# Tuning an antibody Fv against a Lentilactobacillus protein

The starting design is an antibody Fv modelled against a largely helical patch of its target, a Lentilactobacillus protein that co-occurs with transport systems.

Target sequence: MIRAYSNSVSTAIDEIGLVQLINKKIISLTVEYPLLDKLNYYLLENNYQIKDTSYTDKVTIAVAVSEQEVDKFLEDITNLLANQFKSSIGDTEIFEVDFEK

Starting design: VH: DVQLQESGPSLVKPSQTLSLTCSVTGDSVSSDYWSWIRKFPGNRLEYMGYVNYKGKTFYNPSLKSRISITRDTSKNQYYLDLNSVTTEDTATYYCANIPTHYWGQGTLVTVSA VL: DIVLTQSPATLSVTPGNSVSLSCRASQSVSKRLHWYQQKSHESPRLLIKAASYLDSGIPSRFSGSGSGTDFTLSINSVETEDFGMYFCQQMSQLPPTFGGGTKLEIK

Computed backbone of the complex, before any changes:
Amino acid sequence: MIRAYSNSVSTAIDEIGLVQLINKKIISLTVEYPLLDKLNYYLLENNYQIKDTSYTDKVTIAVAVSEQEVDKFLEDITNLLANQFKSSIGDTEIFEVDFEK
Amino acid sequence: DVQLQESGPSLVKPSQTLSLTCSVTGDSVSSDYWSWIRKFPGNRLEYMGYVNYKGKTFYNPSLKSRISITRDTSKNQYYLDLNSVTTEDTATYYCANIPTHYWGQGTLVTVSA
Amino acid sequence: DIVLTQSPATLSVTPGNSVSLSCRASQSVSKRLHWYQQKSHESPRLLIKAASYLDSGIPSRFSGSGSGTDFTLSINSVETEDFGMYFCQQMSQLPPTFGGGTKLEIK
């Protein structure tokens, strides 16, 4: 018996492009203003998605990070900022990303 | 306090390489992001690129085939090389950290035959 | 690249009056926008970080506002030392880009 759904999936991919859904944690990082730009450029350099930024007496940046990368990410931030930050791990959100062939 | 000082030639001929040095005091080249920014006649500013605390670089795509930014951590200096210059590269060149509380005083480089 | 359009290009003002300078981004930069002042023969000086945070040592007559695409730098009661060029810069994506500047000059 031929599986028609295989043909339908291939056709849809060809027409709209392939995407996948990835679970990400929202990590909040809080820094003093002198460290804002260093943190900001690190996030941009490494293509992290910034979900939100809050500006009070300090700056809190909410960053979407793949669940598998959270520990490495926090290690990298610790080294970047010499531990001069506070963090909290928030809820998981689902993101669409383009599938590279 | 952190201080940055540009040095290099003030006149470069077309097709040559423009090479500048930024000397940093009061902080380590290994501890931050260090930039080159230029200001054209007519007050247009262009961000050229940076070298970061691990030696990784970013180059503005408008320059990426011509620009190189390097560093020497033992001298606490970082460098700009801009290849194949034309008269359109005439500008005041600044070194700076990202984004800048600290700028060098700037050095005018004229590209002229 | 994100284009920042500053207006007006030149703003003539009598000292003691207040002014507002505009910076408009071609796409949202959230609040990742800085303001710089550059006087003749000097390096740029950071005035305002993150749209509205006054940098250390900057007089309180300077203030900034805005988010997304529309930003304003305000100078309350302009002093003679304030004349010069003003630039906005976005730090939302690489490469960072600058506005074309507003020249603040004596009327």
């Amino acid at each position: 018996m031929i599986r028609a759904y295989s043909n339908s999936v291939s056709t849809a991919i060809d027409e709209i492009g392939l995407v996948q859904l990835i679970n990400k944690k929202i990590i909040s990082l809080t820094v003093e203003y002198p460290l804002l730009d260093k943190l900001n450029y690190y996030l941009l350099e490494n293509n992290y998605q910034i979900k939100d930024t809050s500006y009070t007496d300090k700056v809190t940046i909410a960053v979407a990070v793949s669940e598998q990368e959270v520990d490495k990410f926090l290690e990298d931030i610790t080294n970047l900022l010499a531990n001069q930050f506070k963090s909290s791990i928030g809820d998981t959100e689902i993101f669409e990303v383009d599938f590279e062939k | 306090d952190v201080q940055l000082q540009e040095s290099g030639p003030s006149l470069v001929k077309p097709s040559q390489t423009l090479s500048l040095t930024c000397s940093v005091t009061g902080d380590s080249v290994s501890s931050d992001y260090w930039s080159w920014i230029r200001k054209f006649p007519g007050n247009r500013l262009e961000y050229m690129g940076y070298v970061n605390y691990k030696g990784k670089t970013f180059y503005n795509p408008s320059l990426k085939s011509r620009i190189s930014i390097t560093r020497d951590t033992s001298k606490n200096q970082y460098y700009l090389d801009l290849n194949s210059v034309t008269t359109e590269d005439t500008a005041t060149y600044y070194c700076a950290n990202i984004p800048t509380h600290y700028w060098g005083q700037g050095t005018l480089v004229t590209v002229s035959a | 690249d994100i284009v920042l359009t500053q207006s007006p290009a030149t703003l003539s003002v009598t000292p003691g009056n207040s002014v507002s300078l505009s910076c408009r981004a071609s796409q949202s930069v959230s609040k990742r926008l800085h303001w710089y002042q550059q006087k003749s023969h000097e390096s740029p000086r950071l005035l305002i970080k993150a749209a509205s945070y006054l940098d250390s040592g900057i007089p309180s007559r300077f203030s900034g506002s805005g988010s997304g695409t529309d930003f304003t730098l305000s100078i309350n009661s302009v002093e003679t030392e304030d004349f010069g060029m003003y630039f906005c810069q976005q730090m939302s994506q690489l490469p960072p880009t600058f506005g074309g500047g507003t020249k603040l000059e004596i009327k």

Numbering is sequential along each chain. VH Tyr33, Tyr50 and Asn52 hydrogen-bond to target Glu45, both chains surround target Tyr41, and VL reaches target Tyr33, Asp37, Asn40 and Tyr55. All structures and binding effects here are computed, not measured. Each variant is made from the best design so far, called the baseline, and compared with it.

## VH S31G and D32N

The backbone of VH Ser31 hydrogen-bonds to target Lys38, which VH Asp32 grazes. Do S31G and D32N improve predicted binding?

Result: No, they make it far worse. The model finds no reliable placement. Glycine's flexibility or the loss of negative charge near the lysine could be responsible.

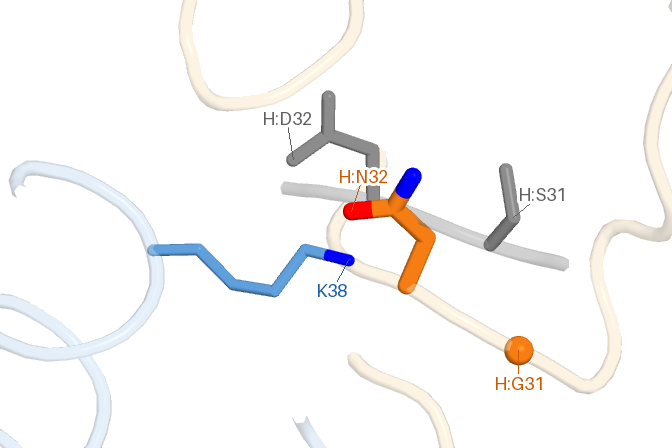
VH S31G and D32N near target Lys38, with old side chains gray, new ones orange and target residues blue. Dashes in these pictures mark polar contacts in a single prediction; the description keeps to bonds found in a majority of the models.

## VH Y50F and VL R32Y

VH Tyr50 hydrogen-bonds to target Glu45, while VL Arg32 bonds to target Asn40 and Thr53 and touches Ile50. How does predicted binding shift, if at all, with Y50F and R32Y?

Result: It shifts sharply downward. The complex becomes uncertain. Phenylalanine lacks the bonding hydroxyl and the new tyrosine may fit poorly, but these effects cannot be separated.

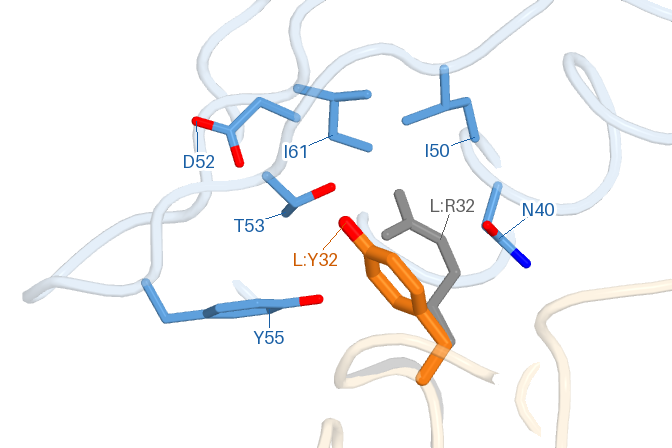
VL R32Y, laid onto the earlier design's pose, near target Asn40, Ile50, Thr53 and Tyr55.

## VH Y50W

VH Tyr50 both rests against target Glu45 and hydrogen-bonds to it. Does computed binding rise after Y50W?

Result: No, it falls steeply. No dependable arrangement emerges. Tryptophan is probably too bulky here, or unable to reproduce tyrosine's bond to the carboxylate.

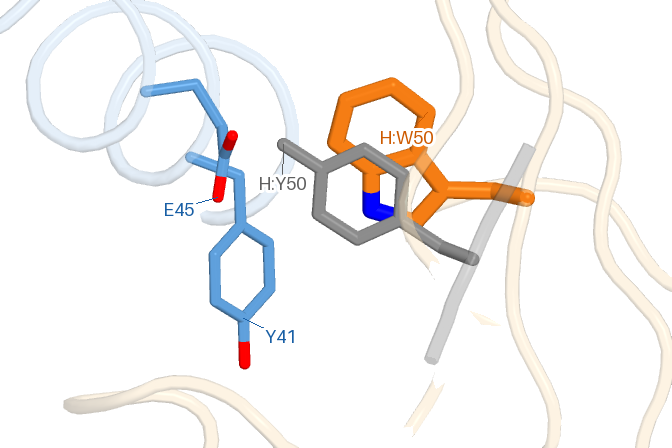
VH Y50W beside target Tyr41 and Glu45.

## VL A50L

VL Ala50 sits against target Tyr55. Is the A50L variant expected to outperform the baseline at binding?

Result: No, it underperforms badly. Its position on the target is unresolved, suggesting that a space suited to a methyl group cannot hold leucine.

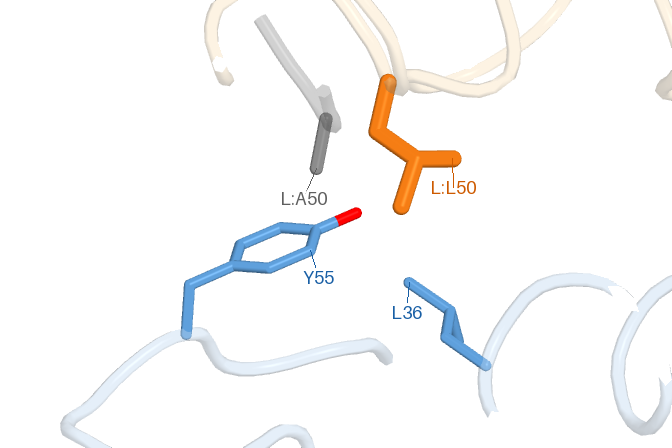
VL A50L near target Leu36 and Tyr55.

## VH N52S and VL R32L

VH Asn52 hydrogen-bonds to target Glu45, and VL Arg32 to target Asn40 and Thr53. Will N52S and R32L let the modelled binder engage more strongly?

Result: Yes, far more strongly, and this variant becomes the baseline. VL Leu32 meets target Leu36, VH Ser52 only brushes target Glu45, and VH Tyr53 gains contact with target Tyr42. A hydrophobic contact may be worth more than the bonds of a flexible arginine that must shed water, though either mutation could drive the gain.

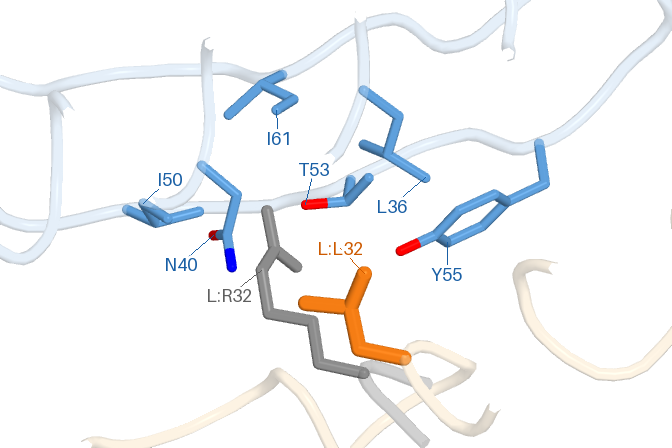
VL R32L among target Leu36, Asn40, Ile50 and Thr53.

## VL Y53F

VL Tyr53 leans on target Tyr33. Is Y53F predicted to be deleterious to binding?

Result: No, it is about neutral, and the baseline stays. Phenylalanine keeps the contact, so the hydroxyl seems to add little.

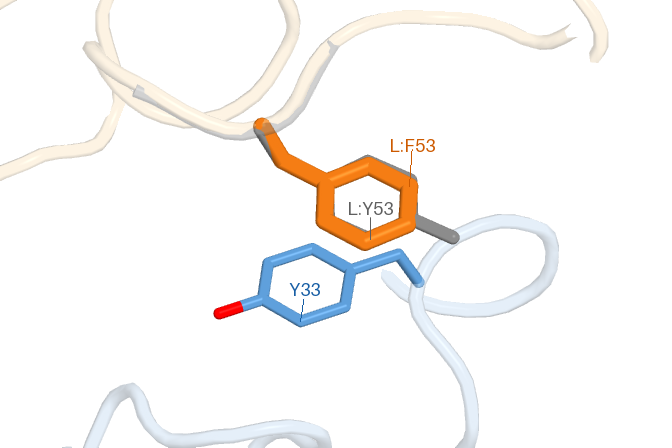
VL Y53F beside target Tyr33.

## VH P99S

In the baseline, VH Pro99 lies against target Lys38. Does P99S improve predicted binding?

Result: Yes, and the mutation is carried forward. Serine only skims target Pro34 and Lys38, while VH Tyr33 gains contact with target Tyr42. Serine's own contacts do not explain the gain; removing proline's rigid ring may let the loop settle better.

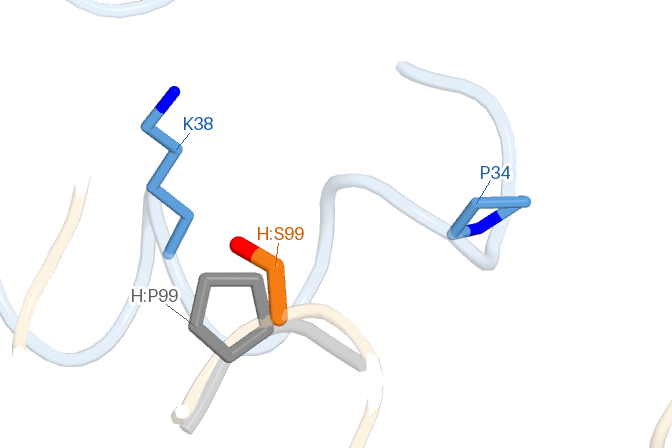
VH P99S near target Pro34 and Lys38.

## VL K49Y

VL Lys49, a framework residue, forms a salt bridge with target Asp37, touches target Tyr33 and hydrogen-bonds to that tyrosine's backbone. How does computed binding shift, if at all, with K49Y?

Result: It shifts far downward. The new ring contacts target Tyr33 and Pro34, but both polar interactions vanish. Packing apparently cannot replace a positive charge paired with the aspartate and a bond to the backbone.

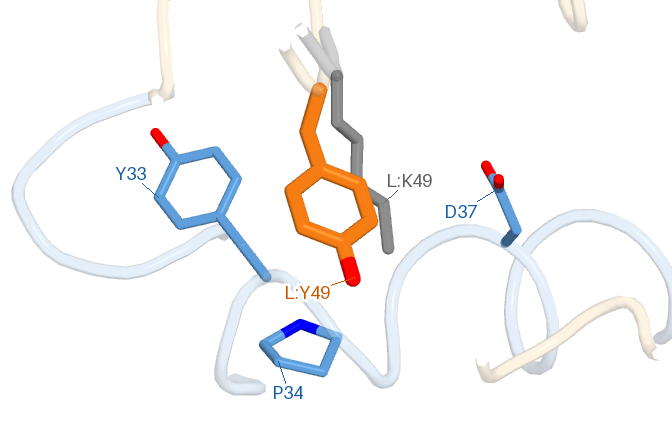
VL K49Y with target Tyr33, Pro34 and Asp37.

## VH S31Y and VL Y53D

VH Ser31 bonds through its backbone to target Lys38, and VL Tyr53 touches target Tyr33. Does predicted binding rise after S31Y and Y53D?

Result: No, it falls. VH Tyr31 makes no lasting contact, although VH Tyr33 picks up target Lys38. VL Asp53 still meets target Tyr33. The cost may come from the lost bond or from putting a charge against an aromatic ring.

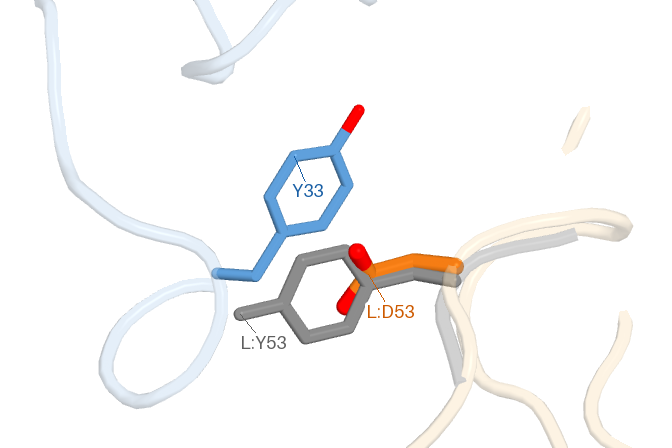
VL Y53D beside target Tyr33.

## VH K56R

VH Lys56 rests against target Glu45. Does the K56R variant outperform the baseline in modelled binding?

Result: No, they perform alike, so lysine stays. Arginine preserves the charge and the contact, and its added hydrogen bond to target Asn46 brings no evident benefit.

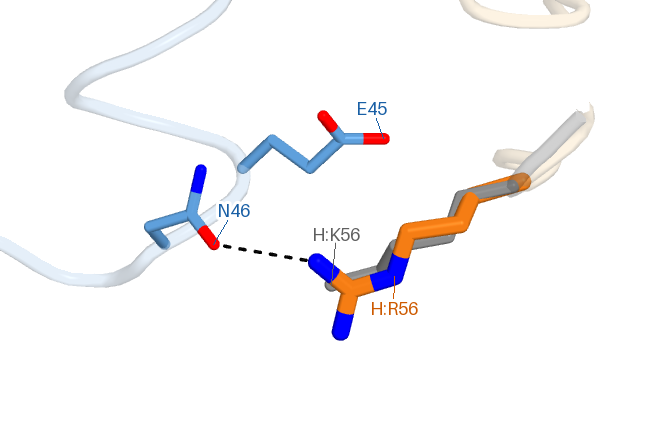
VH K56R near target Glu45 and Asn46.

## VH D32I and VL Y53L

VH Asp32 now presses against target Lys38, and VL Tyr53 against target Tyr33. Are D32I and Y53L expected to let the binder engage more strongly?

Result: No, much less strongly. The Fv cannot be placed reliably. Losing an acid beside the lysine, a flat ring beside the tyrosine, or both could explain this.

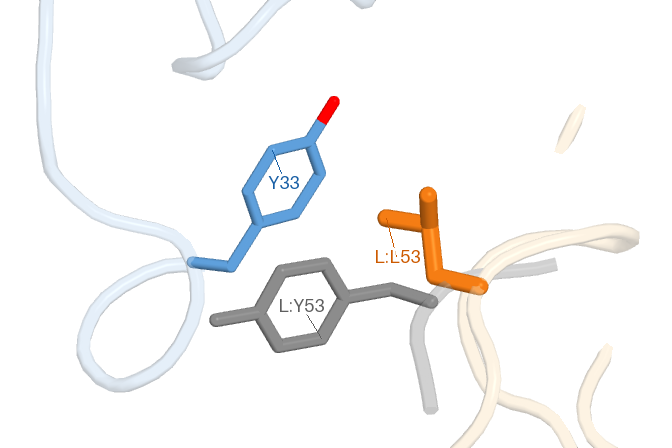
VL Y53L beside target Tyr33.

## VH Y33A and VL L32G

VH Tyr33 contacts target Tyr41, Tyr42 and Glu45, hydrogen-bonding to the glutamate and the backbone of target Tyr42. VL Leu32 touches target Leu36. Are Y33A and L32G deleterious to predicted binding?

Result: Yes, severely. VH Ala33 loses steady contact and VL Gly32 merely grazes target Tyr55. Both truncations probably leave gaps, which a new bond from VH Ser52 to target Glu45 does not offset.

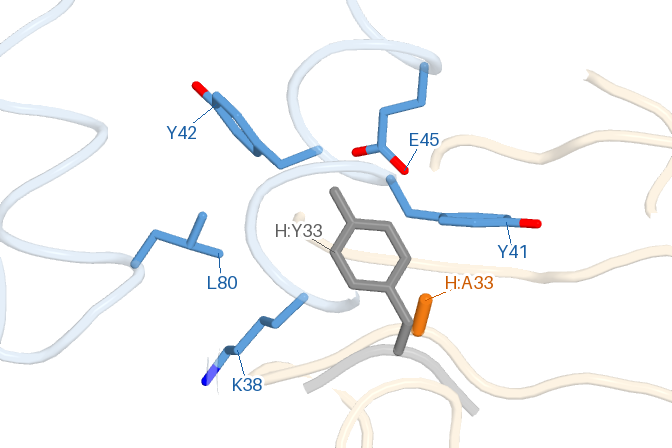
VH Y33A near target Tyr41, Tyr42 and Glu45.

## VH H101R

VH His101 hydrogen-bonds to target Asp37. Does computed binding rise after H101R?

Result: No, it falls. Arginine finds no stable partner on the target, VH Tyr50 lets go of target Glu45, and VL Lys49 loses its bond to the backbone of target Tyr33. Despite its complementary charge, the longer side chain seems to disturb the wider fit.

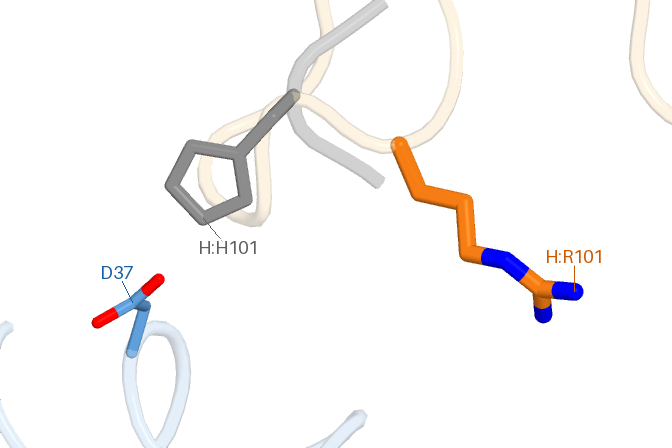
VH H101R near target Asp37.

## VH I98Q

VH Ile98 lies against target Asp37 and Tyr41. Is the I98Q variant predicted to outperform the baseline at binding?

Result: No, they perform alike, and the baseline is unchanged. Glutamine keeps only target Tyr41, to which VH Tyr47 now hydrogen-bonds. VH Ser99 settles against target Lys38, while VL Ala50 loses contact with target Tyr33. These changes may cancel out.

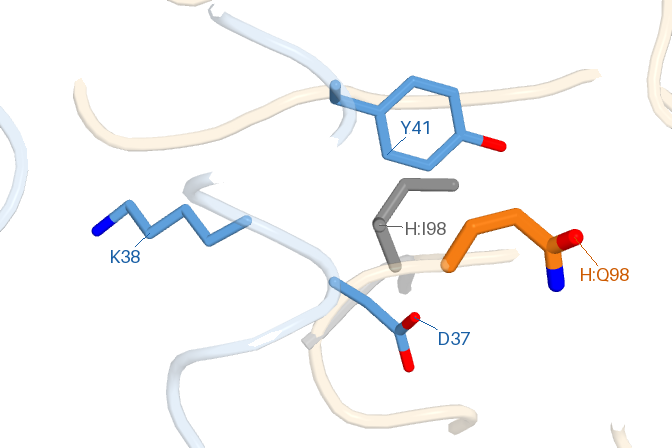
VH I98Q with target Asp37, Lys38 and Tyr41.

## VH I98L and VL M91P

VH Ile98 and VL Met91 both touch target Asp37 and Tyr41, and the methionine's backbone bonds to target Asn40. Will I98L and M91P let the modelled binder engage more strongly?

Result: Yes, more strongly, and both join the baseline. Each new residue keeps target Tyr41 and releases target Asp37, and the backbone bond survives. VH Ser52 bonds to target Glu45 and VH Ser99 meets target Lys38, while VH Tyr50 leaves target Tyr41 and VL Ala50 leaves target Tyr33. The pair may fit better around target Tyr41, but neither mutation can be credited alone.

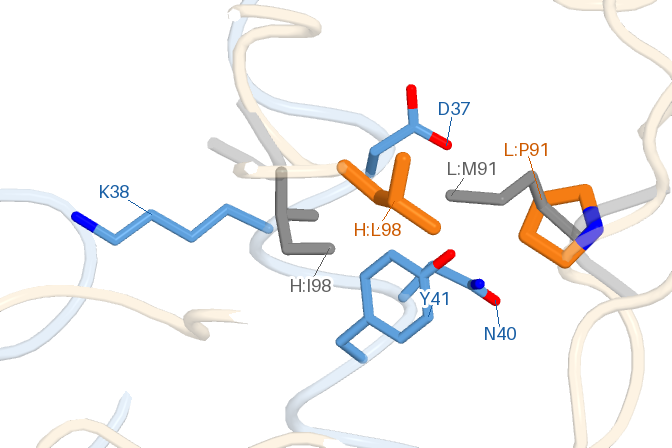
VH I98L and VL M91P with target Asp37, Lys38, Asn40 and Tyr41.

## VH S99Y and VL L32V

VH Ser99 contacts target Lys38, and VL Leu32 contacts target Leu36. Are S99Y and L32V deleterious to computed binding?

Result: Yes, strongly so. No trustworthy complex emerges. Tyrosine may crowd the target helix, or the shorter valine may fail to reach its partner.

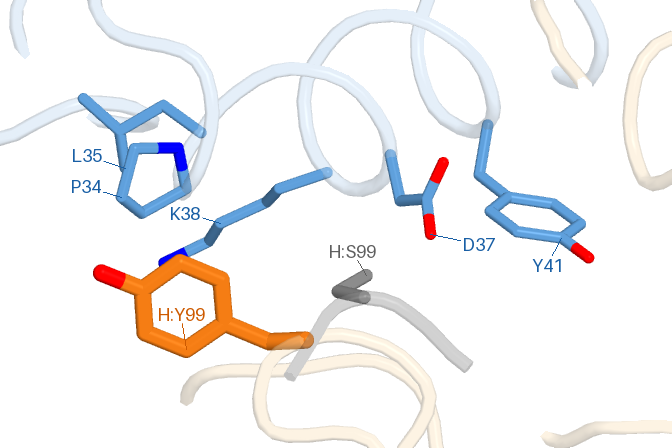
VH S99Y near target Pro34, Asp37, Lys38 and Tyr41.

## VH Y33F and Y53V

VH Tyr33 nestles against target Tyr41, Tyr42 and Glu45, bonding to the glutamate, while VH Tyr53 touches target Tyr42 and Leu80. Do Y33F and Y53V improve predicted binding?

Result: No, they are roughly neutral and are not kept. Phenylalanine retains the packing without the bond, valine has no steady contact, and VH Lys56 gains a bond to target Asn46. At VH position 33, the ring appears to matter more than the hydroxyl.

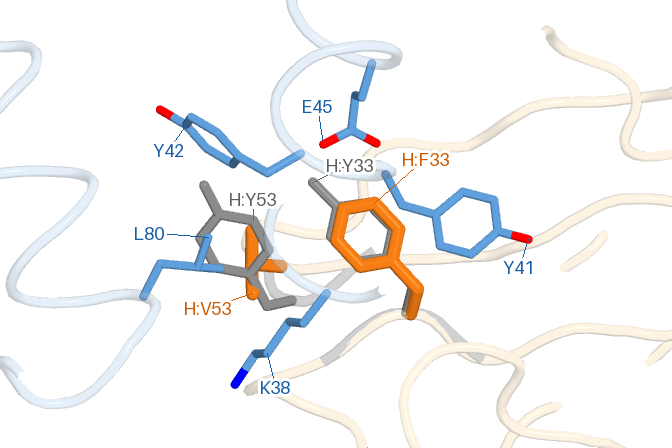
VH Y33F and Y53V near target Tyr41, Tyr42, Glu45 and Leu80.

## VH S52G

VH Ser52 hydrogen-bonds to target Glu45. How does predicted binding shift, if at all, with S52G?

Result: It hardly shifts, and serine stays. Glycine gives up the contact, perhaps cheaply because the glutamate has other partners.

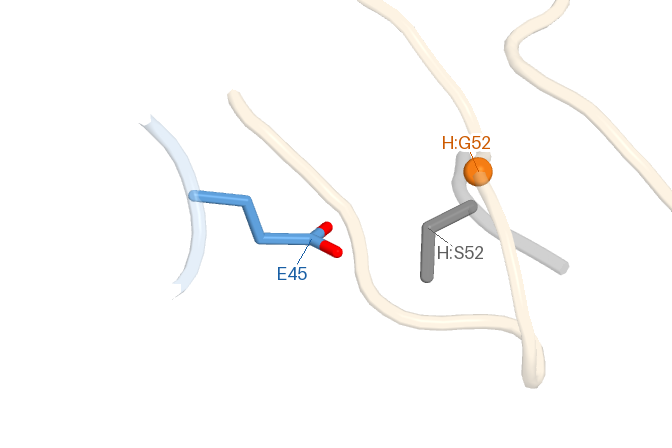
VH S52G near target Glu45.

## The best design and what the target wants

The best design carries VH N52S, I98L and P99S with VL R32L and M91P. It is predicted to bind far better than the start, with a confidently modelled interface.

Final design: VH: DVQLQESGPSLVKPSQTLSLTCSVTGDSVSSDYWSWIRKFPGNRLEYMGYVSYKGKTFYNPSLKSRISITRDTSKNQYYLDLNSVTTEDTATYYCANLSTHYWGQGTLVTVSA VL: DIVLTQSPATLSVTPGNSVSLSCRASQSVSKLLHWYQQKSHESPRLLIKAASYLDSGIPSRFSGSGSGTDFTLSINSVETEDFGMYFCQQPSQLPPTFGGGTKLEIK

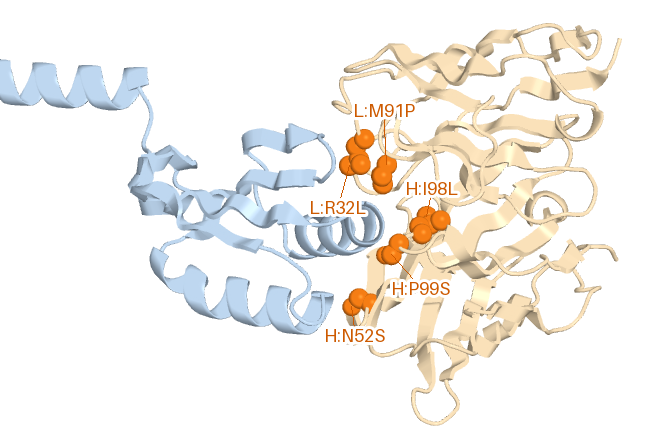
The final complex, with the target pale blue, the binder pale orange and side chains that differ from the start as orange spheres.

The predictions favor well-placed polar partners for the target's acids: VL Lys49, VL His34 and VH His101 at target Asp37, and VH Tyr50 at target Glu45. They also favor nonpolar cover, with VH Leu98 and VL Pro91, Leu94 and Pro96 around target Tyr41, although glutamine is tolerated at VH position 98. Paired mutations suggest keeping an aromatic ring at VH position 33, leucine at VL position 32 against target Leu36, and VH Ser31 and Asp32 beside target Lys38. Serine is preferred to proline at VH position 99, and either tyrosine or phenylalanine suits VL position 53.

The predictions disfavor extra bulk at position 50 of either chain, tyrosine at VL position 49 and arginine at VH position 101. Losing a hydrogen bond at VH position 52 or adding one at VH position 56 changes little, so where a bond sits and how its side chain fits seem to matter more than simply making another.